# Nanobody replacements against a single-stranded DNA-binding protein

Target, a single-stranded DNA-binding protein from a Lentimicrobiaceae bacterium: MGTLENSVQLIGRPGNDPEVRTVGNRKLARFSLATNDHYYNDNHELETSTSWHNIVAWGKIAESVEKHVKKGKKIAIEGRLRTRVYEKDGKKNYITEITVNEFLLIDYTSEETETDNKQ

Starting nanobody: QVQLQESGGGLVQAGGSLRLSCAASGSIVEYNMAGWYRQAPGKQRELVAAIYDDDDTDYANSVKGRFTISRDNAANTVYLQMNSLKPEDTAVYYCNVDVAYPGLGHENYWGQGTQVTVSS

Backbone model:
């Protein structure tokens, strides 16, 4: 469960199927998530701005992500932000990730109800 | 890239203690996980202790209550305090680090190993 100090809620579409691997005793899953902002420009025309988010899931949530999350299938997530630093060619680079606390499939068909493994 | 140097192994009597250190050098990189594996002769390598980026930990059942993993981020060093050592703890201990950045070089690094021998 996240706190108000660091909580993010997003609804969007994954840009790739999750990449999954085992780290120590825990599963780790990663994918990108696209979100759209709709606004009117100076000419009163509707425009869409797309933002990409780096999504990370651990443990049981990563197992559920591996099973249910697919490129293009709309999901809702709640999680927390973390900015990491790394070096490339002697220069510091920063990447912001969202670690999933829970997610919900939005864009799946009616006959099968897939339950999020979070309890 | 990241290079790992283990130290602190050696010979110790049963019931004794050792503290293993794993110093990381090279590029500044945040870790998903740092930990210790061990391999006894004729056996598969097994996870002994892990510490994750949220400071949560995992331990093998055989070492719970006796071993403690910790880290000093300022020194880029991970420690394994091993108390109440038993002959069955005899193994080569390897430091392992999983790197926190996406898709850039190796994601997983290993040290050369340090021998721990526990005499009865």
């Amino acid at each position: 469960m996240g706190t108000l100090e660091n909580s993010v809620q997003l609804i969007g579409r994954p840009g790739n199927d999750p990449e999954v691997r085992t780290v120590g005793n825990r599963k780790l899953a990663r994918f990108s998530l696209a979100t759209n902002d709709h606004y009117y420009n100076d000419n009163h025309e509707l425009e869409t701005s797309t933002s990409w988010h780096n999504i990370v899931a651990w443990g049981k949530i990563a197992e559920s992500v591996e099973k249910h999350v697919k490129k293009g299938k709309k999901i809702a997530i709640e999680g927390r932000l973390r900015t990491r630093v790394y070096e490339k060619d002697g220069k510091k680079n920063y990447i912001t990730e969202i670690t999933v606390n829970e997610f919900l499939l939005i864009d799946y068909t009616s006959e099968e109800t897939e339950t999020d493994n979070k309890q | 890239q990241v290079q790992l140097q283990e130290s602190g192994g050696g010979l110790v009597q049963a019931g004794g203690s050792l503290r293993l250190s794993c110093a990381a050098s090279g590029s500044i990189v945040e870790y998903n996980m740092a930990g210790w594996y061990r391999q006894a002769p004729g056996k598969q390598r097994e996870l002994v202790a892990a510490i994750y980026d949220d400071d949560d930990t995992d331990y093998a059942n055989s070492v719970k209550g006796r071993f403690t993993i910790s880290r000093d981020n300022a020194a880029n060093t991970v420690y394994l305090q091993m108390n109440s050592l038993k002959p069955e703890d005899t193994a080569v201990y390897y430091c392992n680090v999983d790197v926190a950045y996406p898709g850039l070089g190796h994601e997983n690094y290993w040290g050369q190993g340090t021998q721990v021998t526990v005499s009865s």

The site is mostly strand surface, where basic target residues (R21, R26, R82, R84) lie among nonpolar and aromatic ones (V23, W58, Y86, I95). Numbering runs sequentially along each chain, not by an antibody scheme.

All structures and binding outcomes here are predicted, not measured. Each mutant is made from and compared with the baseline, the best design so far, which changes only where noted.

## D to S at position 53, Y to R at position 101

With both replacements, the predicted complex seems about as tightly bound. In CDR2, D53 salt-bridges target R82 and R84, whereas S53 hydrogen-bonds to target W58 and makes backbone hydrogen bonds with those arginines. In CDR3, Y101 rests on target Y86, while R101 finds no steady partner. New contacts, including binder P102 with target Y86, may compensate.

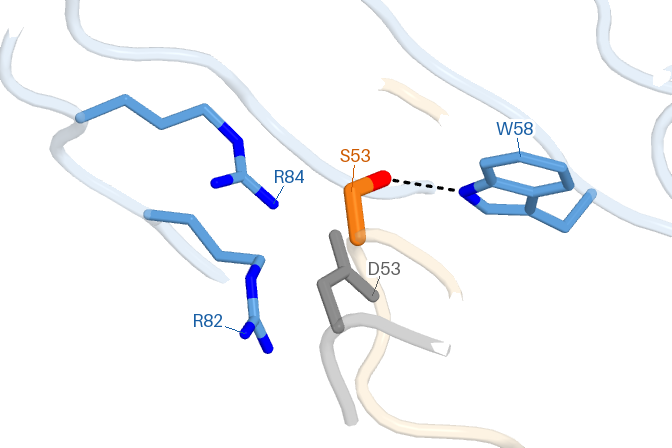
D to S at position 53, old side chain gray and new orange, with target W58, R82 and R84 in blue. Here and below, any dashes link polar atoms that lie close in one sampled model; the text goes by what most predictions agree on, which may be fewer bonds.

## I to D at position 28, A to L at position 100

This pair yields a binder predicted to grip about as firmly as the baseline. CDR1 position 28 trades packing and a backbone hydrogen bond with target E87 for a salt bridge to target K92. In CDR3, L100 keeps alanine's contact with target R84 and also reaches R30. Gains and losses may cancel.

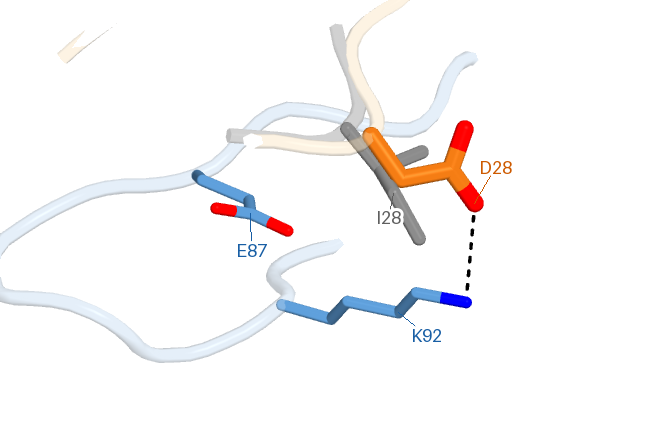
I to D at position 28, with target E87 and K92.

## M to R at position 33

The computed outcome is a large loss of binding. M33, in CDR1, lies against target V23; with arginine, no reliable pose emerges. A positive charge probably suits neither that nonpolar partner nor the arginine-rich surroundings.

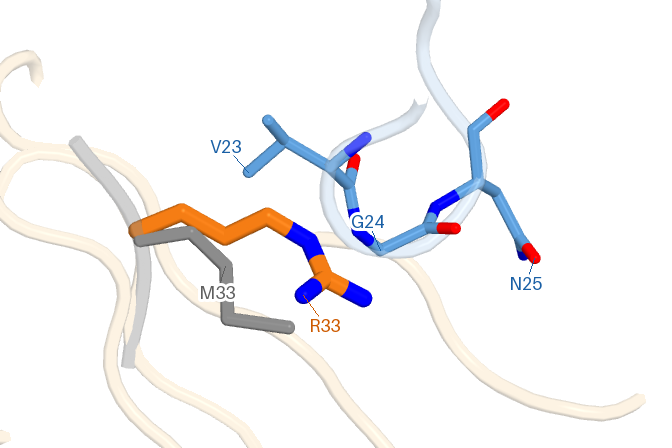
M to R at position 33, laid onto the baseline pose, with target V23, G24 and N25.

## I to T at position 28

Predicted binding is essentially unaffected. T28 only grazes target Y86 and E87, giving up isoleucine's hold on E87, and binder E30 leaves target V85. These contacts appear dispensable.

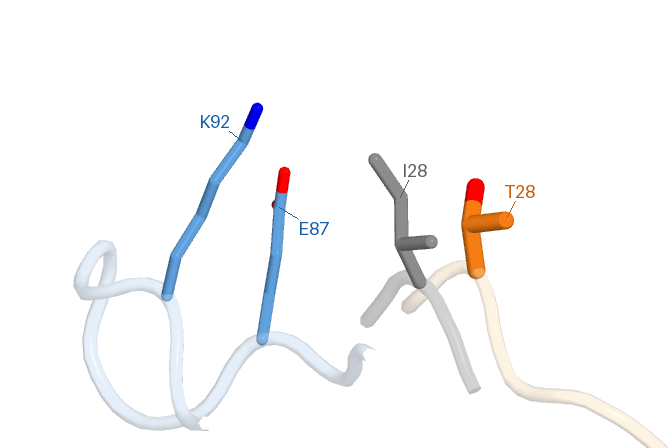
I to T at position 28, with target E87 and K92.

## Y to W at position 52

With this replacement, the modelled complex seems more tightly bound. Y52, in CDR2, touches target R26 and hydrogen-bonds to the target N25 backbone. W52 gives up that bond but spans target V23, R26 and W58, so its broader ring plausibly buries more nonpolar surface. In CDR1, S27 gains a hydrogen bond to target E87 as I28 loses one. This becomes the baseline.

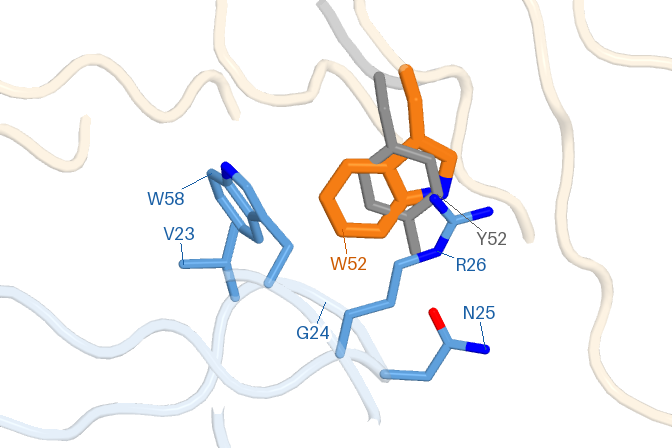
Y to W at position 52, with target V23, N25, R26 and W58.

## D to M at position 98

This mutant is predicted to grip far less firmly. D98, in CDR3, salt-bridges target R21 and touches V23. Methionine could offer packing but cannot pair with the charge, and the binder finds no dependable pose.

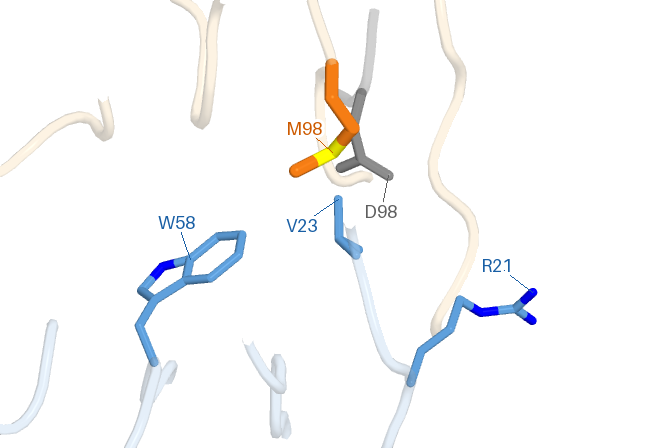
D to M at position 98, with target R21, V23 and W58.

## D to G at position 98

The result is a large predicted loss of binding, again without a trustworthy pose. Glycine removes the side chain that meets target R21 and V23. Since both a longer and a smaller neutral residue fare badly, the missing carboxylate is the likely cause.

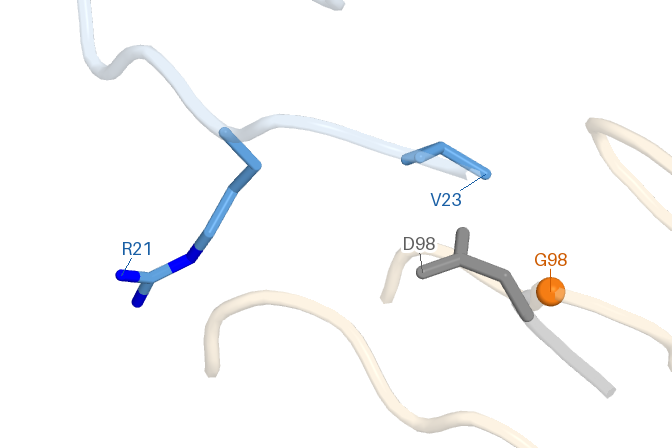
D to G at position 98, with target R21 and V23.

## W to D at position 52

Computed binding is much worse, and the binder cannot be placed with confidence. Aspartate might seem a match for target R26, but it cannot cover target V23 and W58 as tryptophan does. Aromatic surface appears to matter more here than charge.

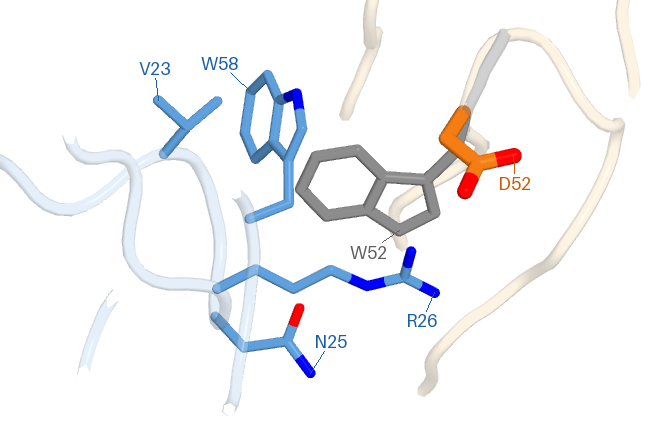
W to D at position 52, laid onto the baseline pose, with target V23, R26 and W58.

## N to L at position 32, P to G at position 102

With the two together, the predicted complex seems more tightly bound. In CDR1, L32 drops asparagine's hydrogen bond to target R84, keeps target W58 and adds V23, extending the nonpolar cluster. In CDR3, P102 packs against target Y86 and I95, whereas the flexible G102 makes a backbone hydrogen bond to Y86. Binder E30 gains target V85 and Y86, and binder Y101 gains target K88. The credit cannot be divided, and both replacements enter the baseline.

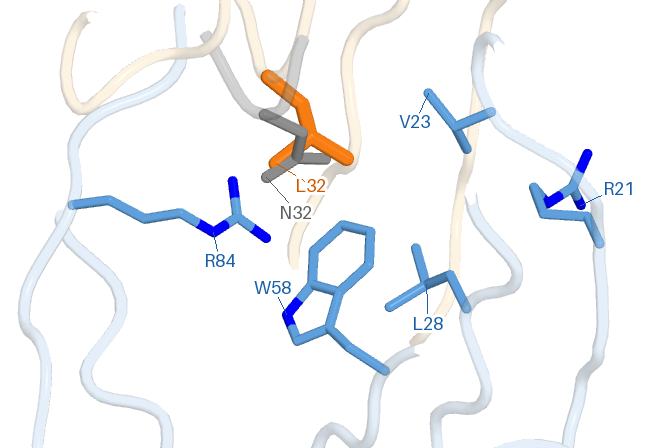
N to L at position 32, with target V23, W58 and R84.

## H to I at position 106

This replacement yields a binder expected to grip less firmly. H106, in CDR3, packs against and hydrogen-bonds to target R21. I106 touches target R21 and L28 but can hydrogen-bond only through its backbone. Binder Y101 and G105 lose their backbone bonds to target R30, and a new one from G103 apparently does not make up for them.

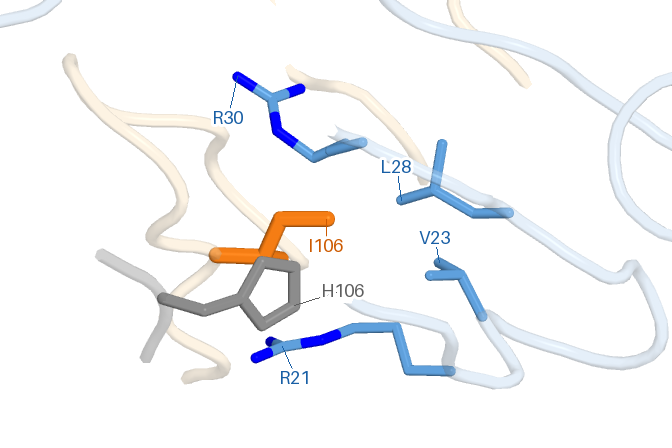
H to I at position 106, with target R21, L28 and R30.

## W to D at position 52, with L32 and G102 present

The modelled outcome is a large loss of binding, with no credible pose. As before, the ring covering target V23, R26 and W58 is gone. Binder L32 shares V23 and W58 but apparently cannot stand in for it.

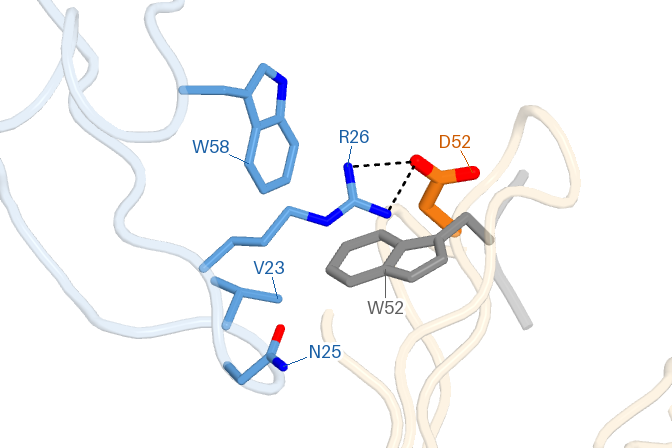
W to D at position 52, with target V23, R26 and W58.

## L to W at position 104

Predicted binding is worse. In this baseline, CDR3 residue L104 sits against target R30 and F31, while W104 makes no lasting contact. The backbone bonds from binder Y101 and G105 to target R30 also vanish, suggesting that the bulky ring unseats the loop.

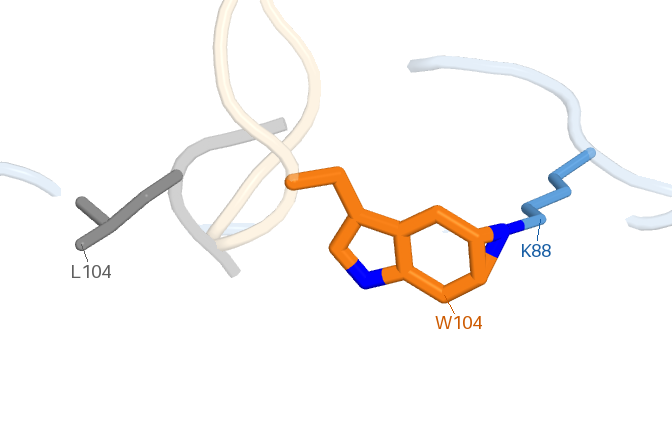
L to W at position 104, the baseline binder laid onto the new pose, with target K88.

## S to R at position 27, Y to D at position 101

With this pair, the computed complex seems far more loosely bound. S27 has no steady partner, and R27 merely brushes target E87 and K92. Y101 packs against target Y86 and K88 and bonds through its backbone to R30, whereas D101 hardly reaches the target. Binder L104 and G105 also let go of target R30. Losing the ring may loosen CDR3, though neither replacement is tested alone.

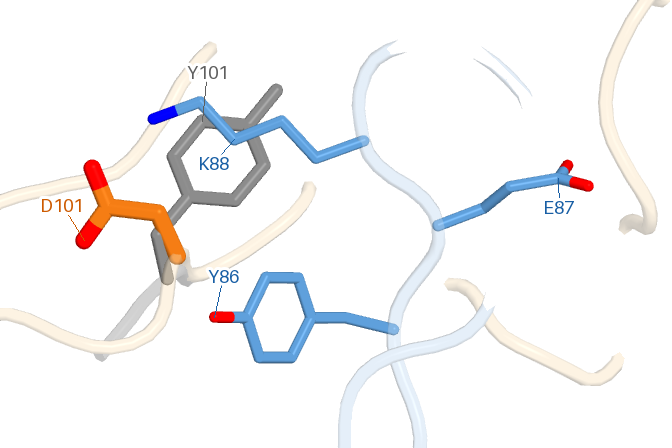
Y to D at position 101, with target Y86, E87 and K88.

## G to F at position 102

This mutant is predicted to grip less firmly. F102 exchanges glycine's backbone bond to target Y86 for broad packing on target R30, F31, N54, I55, V56 and E97. The pose shifts, however, and binder E30, Y101 and L104 leave target Y86, K88 and R30, respectively. The new packing seems to cost more than it brings.

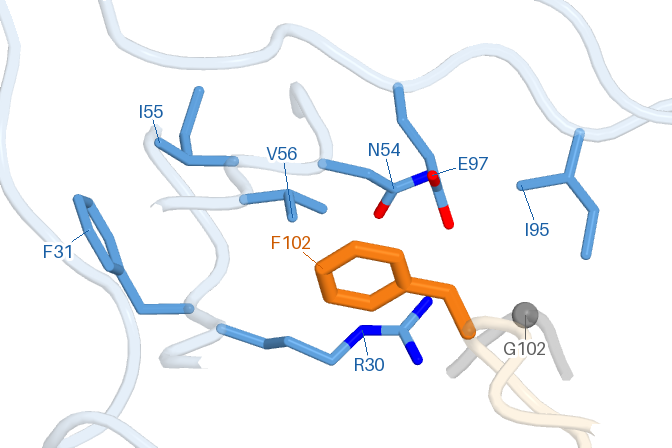
G to F at position 102, with target R30, F31, N54, I55, V56 and E97.

## D to M at position 53, D to L at position 58

The predicted outcome is a large loss of binding, and no convincing pose remains. In CDR2, D53 pairs with target R82, while D58 pairs with target R26 and touches N25. Nonpolar side chains cannot keep these salt bridges, a likely explanation, though the share of each is unknown.

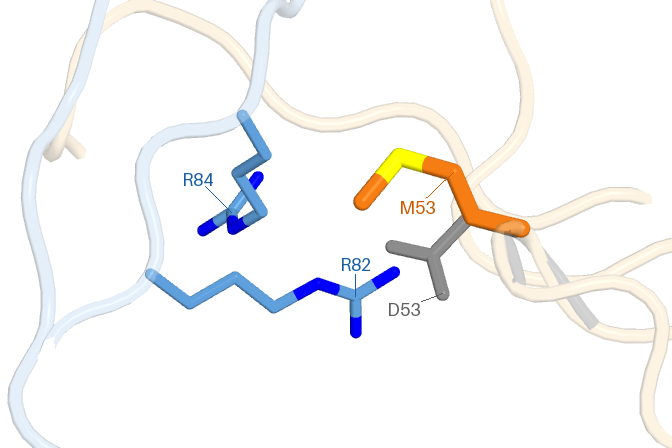
D to M at position 53, laid onto the baseline pose, with target R82 and R84.

## G to S at position 105

Modelled binding is better. Glycine and serine make the same backbone hydrogen bond from CDR3 to target R30, so the contacts do not explain the gain. Serine may stiffen the loop in its bound shape. S105 joins the baseline.

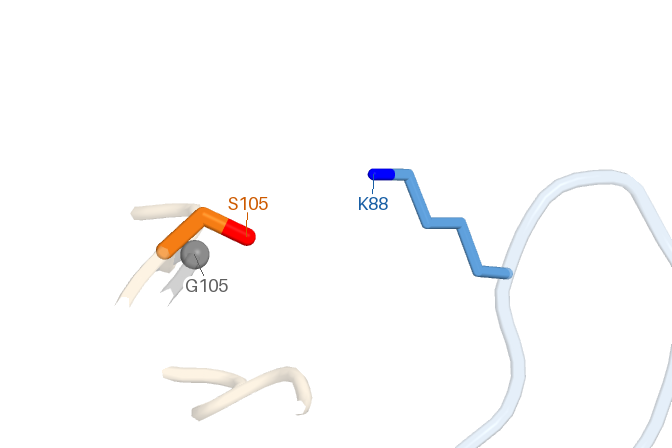
G to S at position 105, with target K88.

## D to S at position 53

With this replacement alone, the predicted complex seems far more loosely bound. S53 loses the salt bridge to target R82 and scarcely reaches it. Farther away, binder D98 and H106 lose their bonds to target R21 and E19. The same serine is tolerated in the starting design alongside R101, where it finds substitute hydrogen bonds, so its cost appears to depend on context.

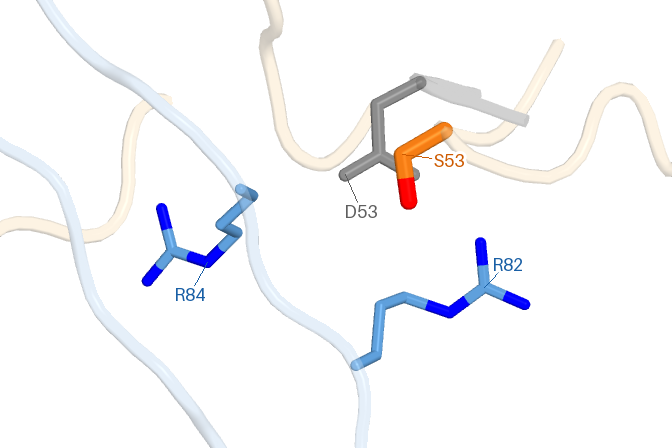
D to S at position 53, with target R82 and R84.

## L to V at position 32

This replacement yields a binder expected to grip far less firmly. The shorter valine keeps target W58 but no longer reaches V23. Binder Y101 loses target R30 and K88, despite new contacts by binder E30 and H106. In this baseline, leucine's reach seems to matter beyond its nonpolar character.

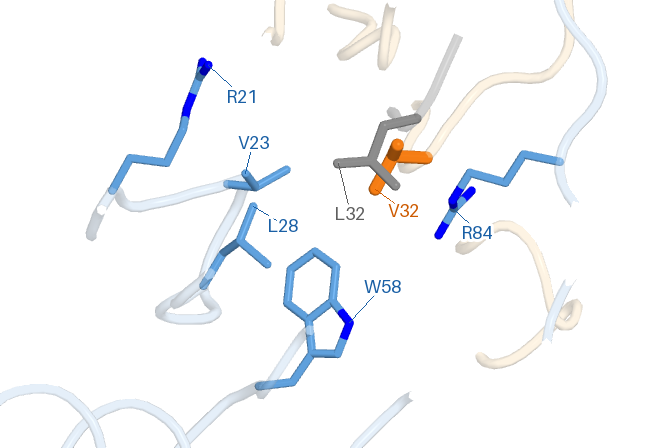
L to V at position 32, with target V23 and W58.

## Y to V at position 101, L to H at position 104

The computed outcome is a large loss of binding. V101 gives up tyrosine's contacts with target R30 and K88 and only skims Y86 and E87. H104 grazes target R30 and N54 where leucine packs against R30 and F31. Binder A100 and G102 lose backbone bonds to target R84 and Y86. CDR3 appears to loosen, but either replacement could be responsible.

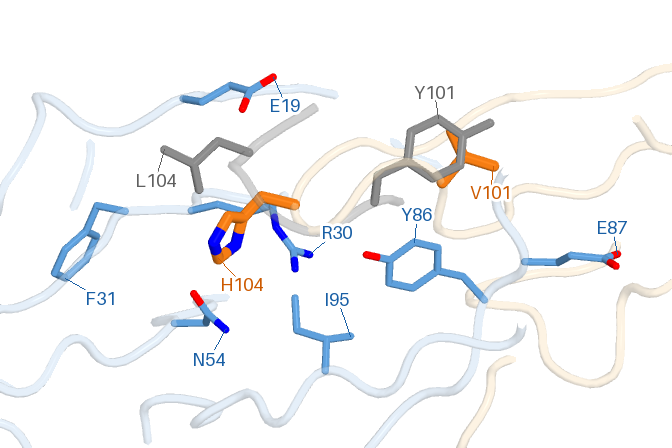
Y to V at position 101 and L to H at position 104, with target R30, F31, N54, Y86 and E87.

## The best design

The last baseline carries L32, W52, G102 and S105. It is predicted to bind far better than the starting nanobody, with moderate confidence in the modelled interface.

Final sequence: QVQLQESGGGLVQAGGSLRLSCAASGSIVEYLMAGWYRQAPGKQRELVAAIWDDDDTDYANSVKGRFTISRDNAANTVYLQMNSLKPEDTAVYYCNVDVAYGGLSHENYWGQGTQVTVSS

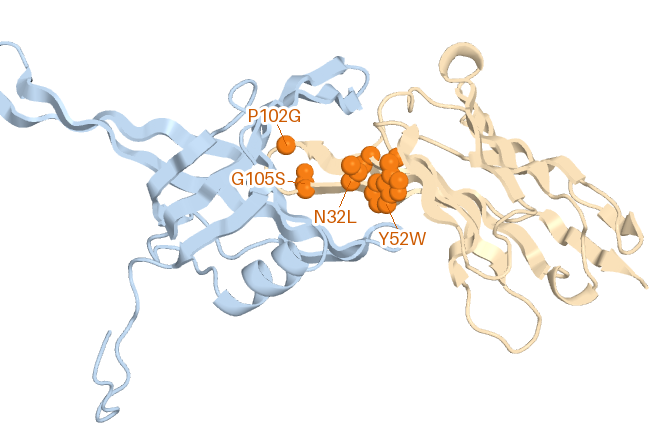
The final complex, target pale blue and binder pale orange, with side chains that differ from the start as orange spheres.

## What the predictions favor

The predictions favor nonpolar cover over target V23 and W58: a broad aromatic at binder position 52, leucine at 32, and methionine at 33 against V23. They also favor acids facing the target's arginines, most clearly D98 for R21 and, in the final design, D53 for R82. Binder D56 and D58 pair with target R26, though neither is tested alone.

CDR3 does best lying along target R30, R84 and Y86 through backbone hydrogen bonds, with small residues at 102 and 105, leucine at 104 and histidine at 106. Y101 appears worth keeping in this arrangement, although it is only replaced in pairs. Position 28 is tolerant in the starting design.

The replacements to avoid are arginine at 33, aspartate at 52, a shorter valine at 32, loss of the acid at 98 or 53, and large rings at 102 or 104. Extra contacts at one position bring no predicted benefit when the rest of CDR3 slips.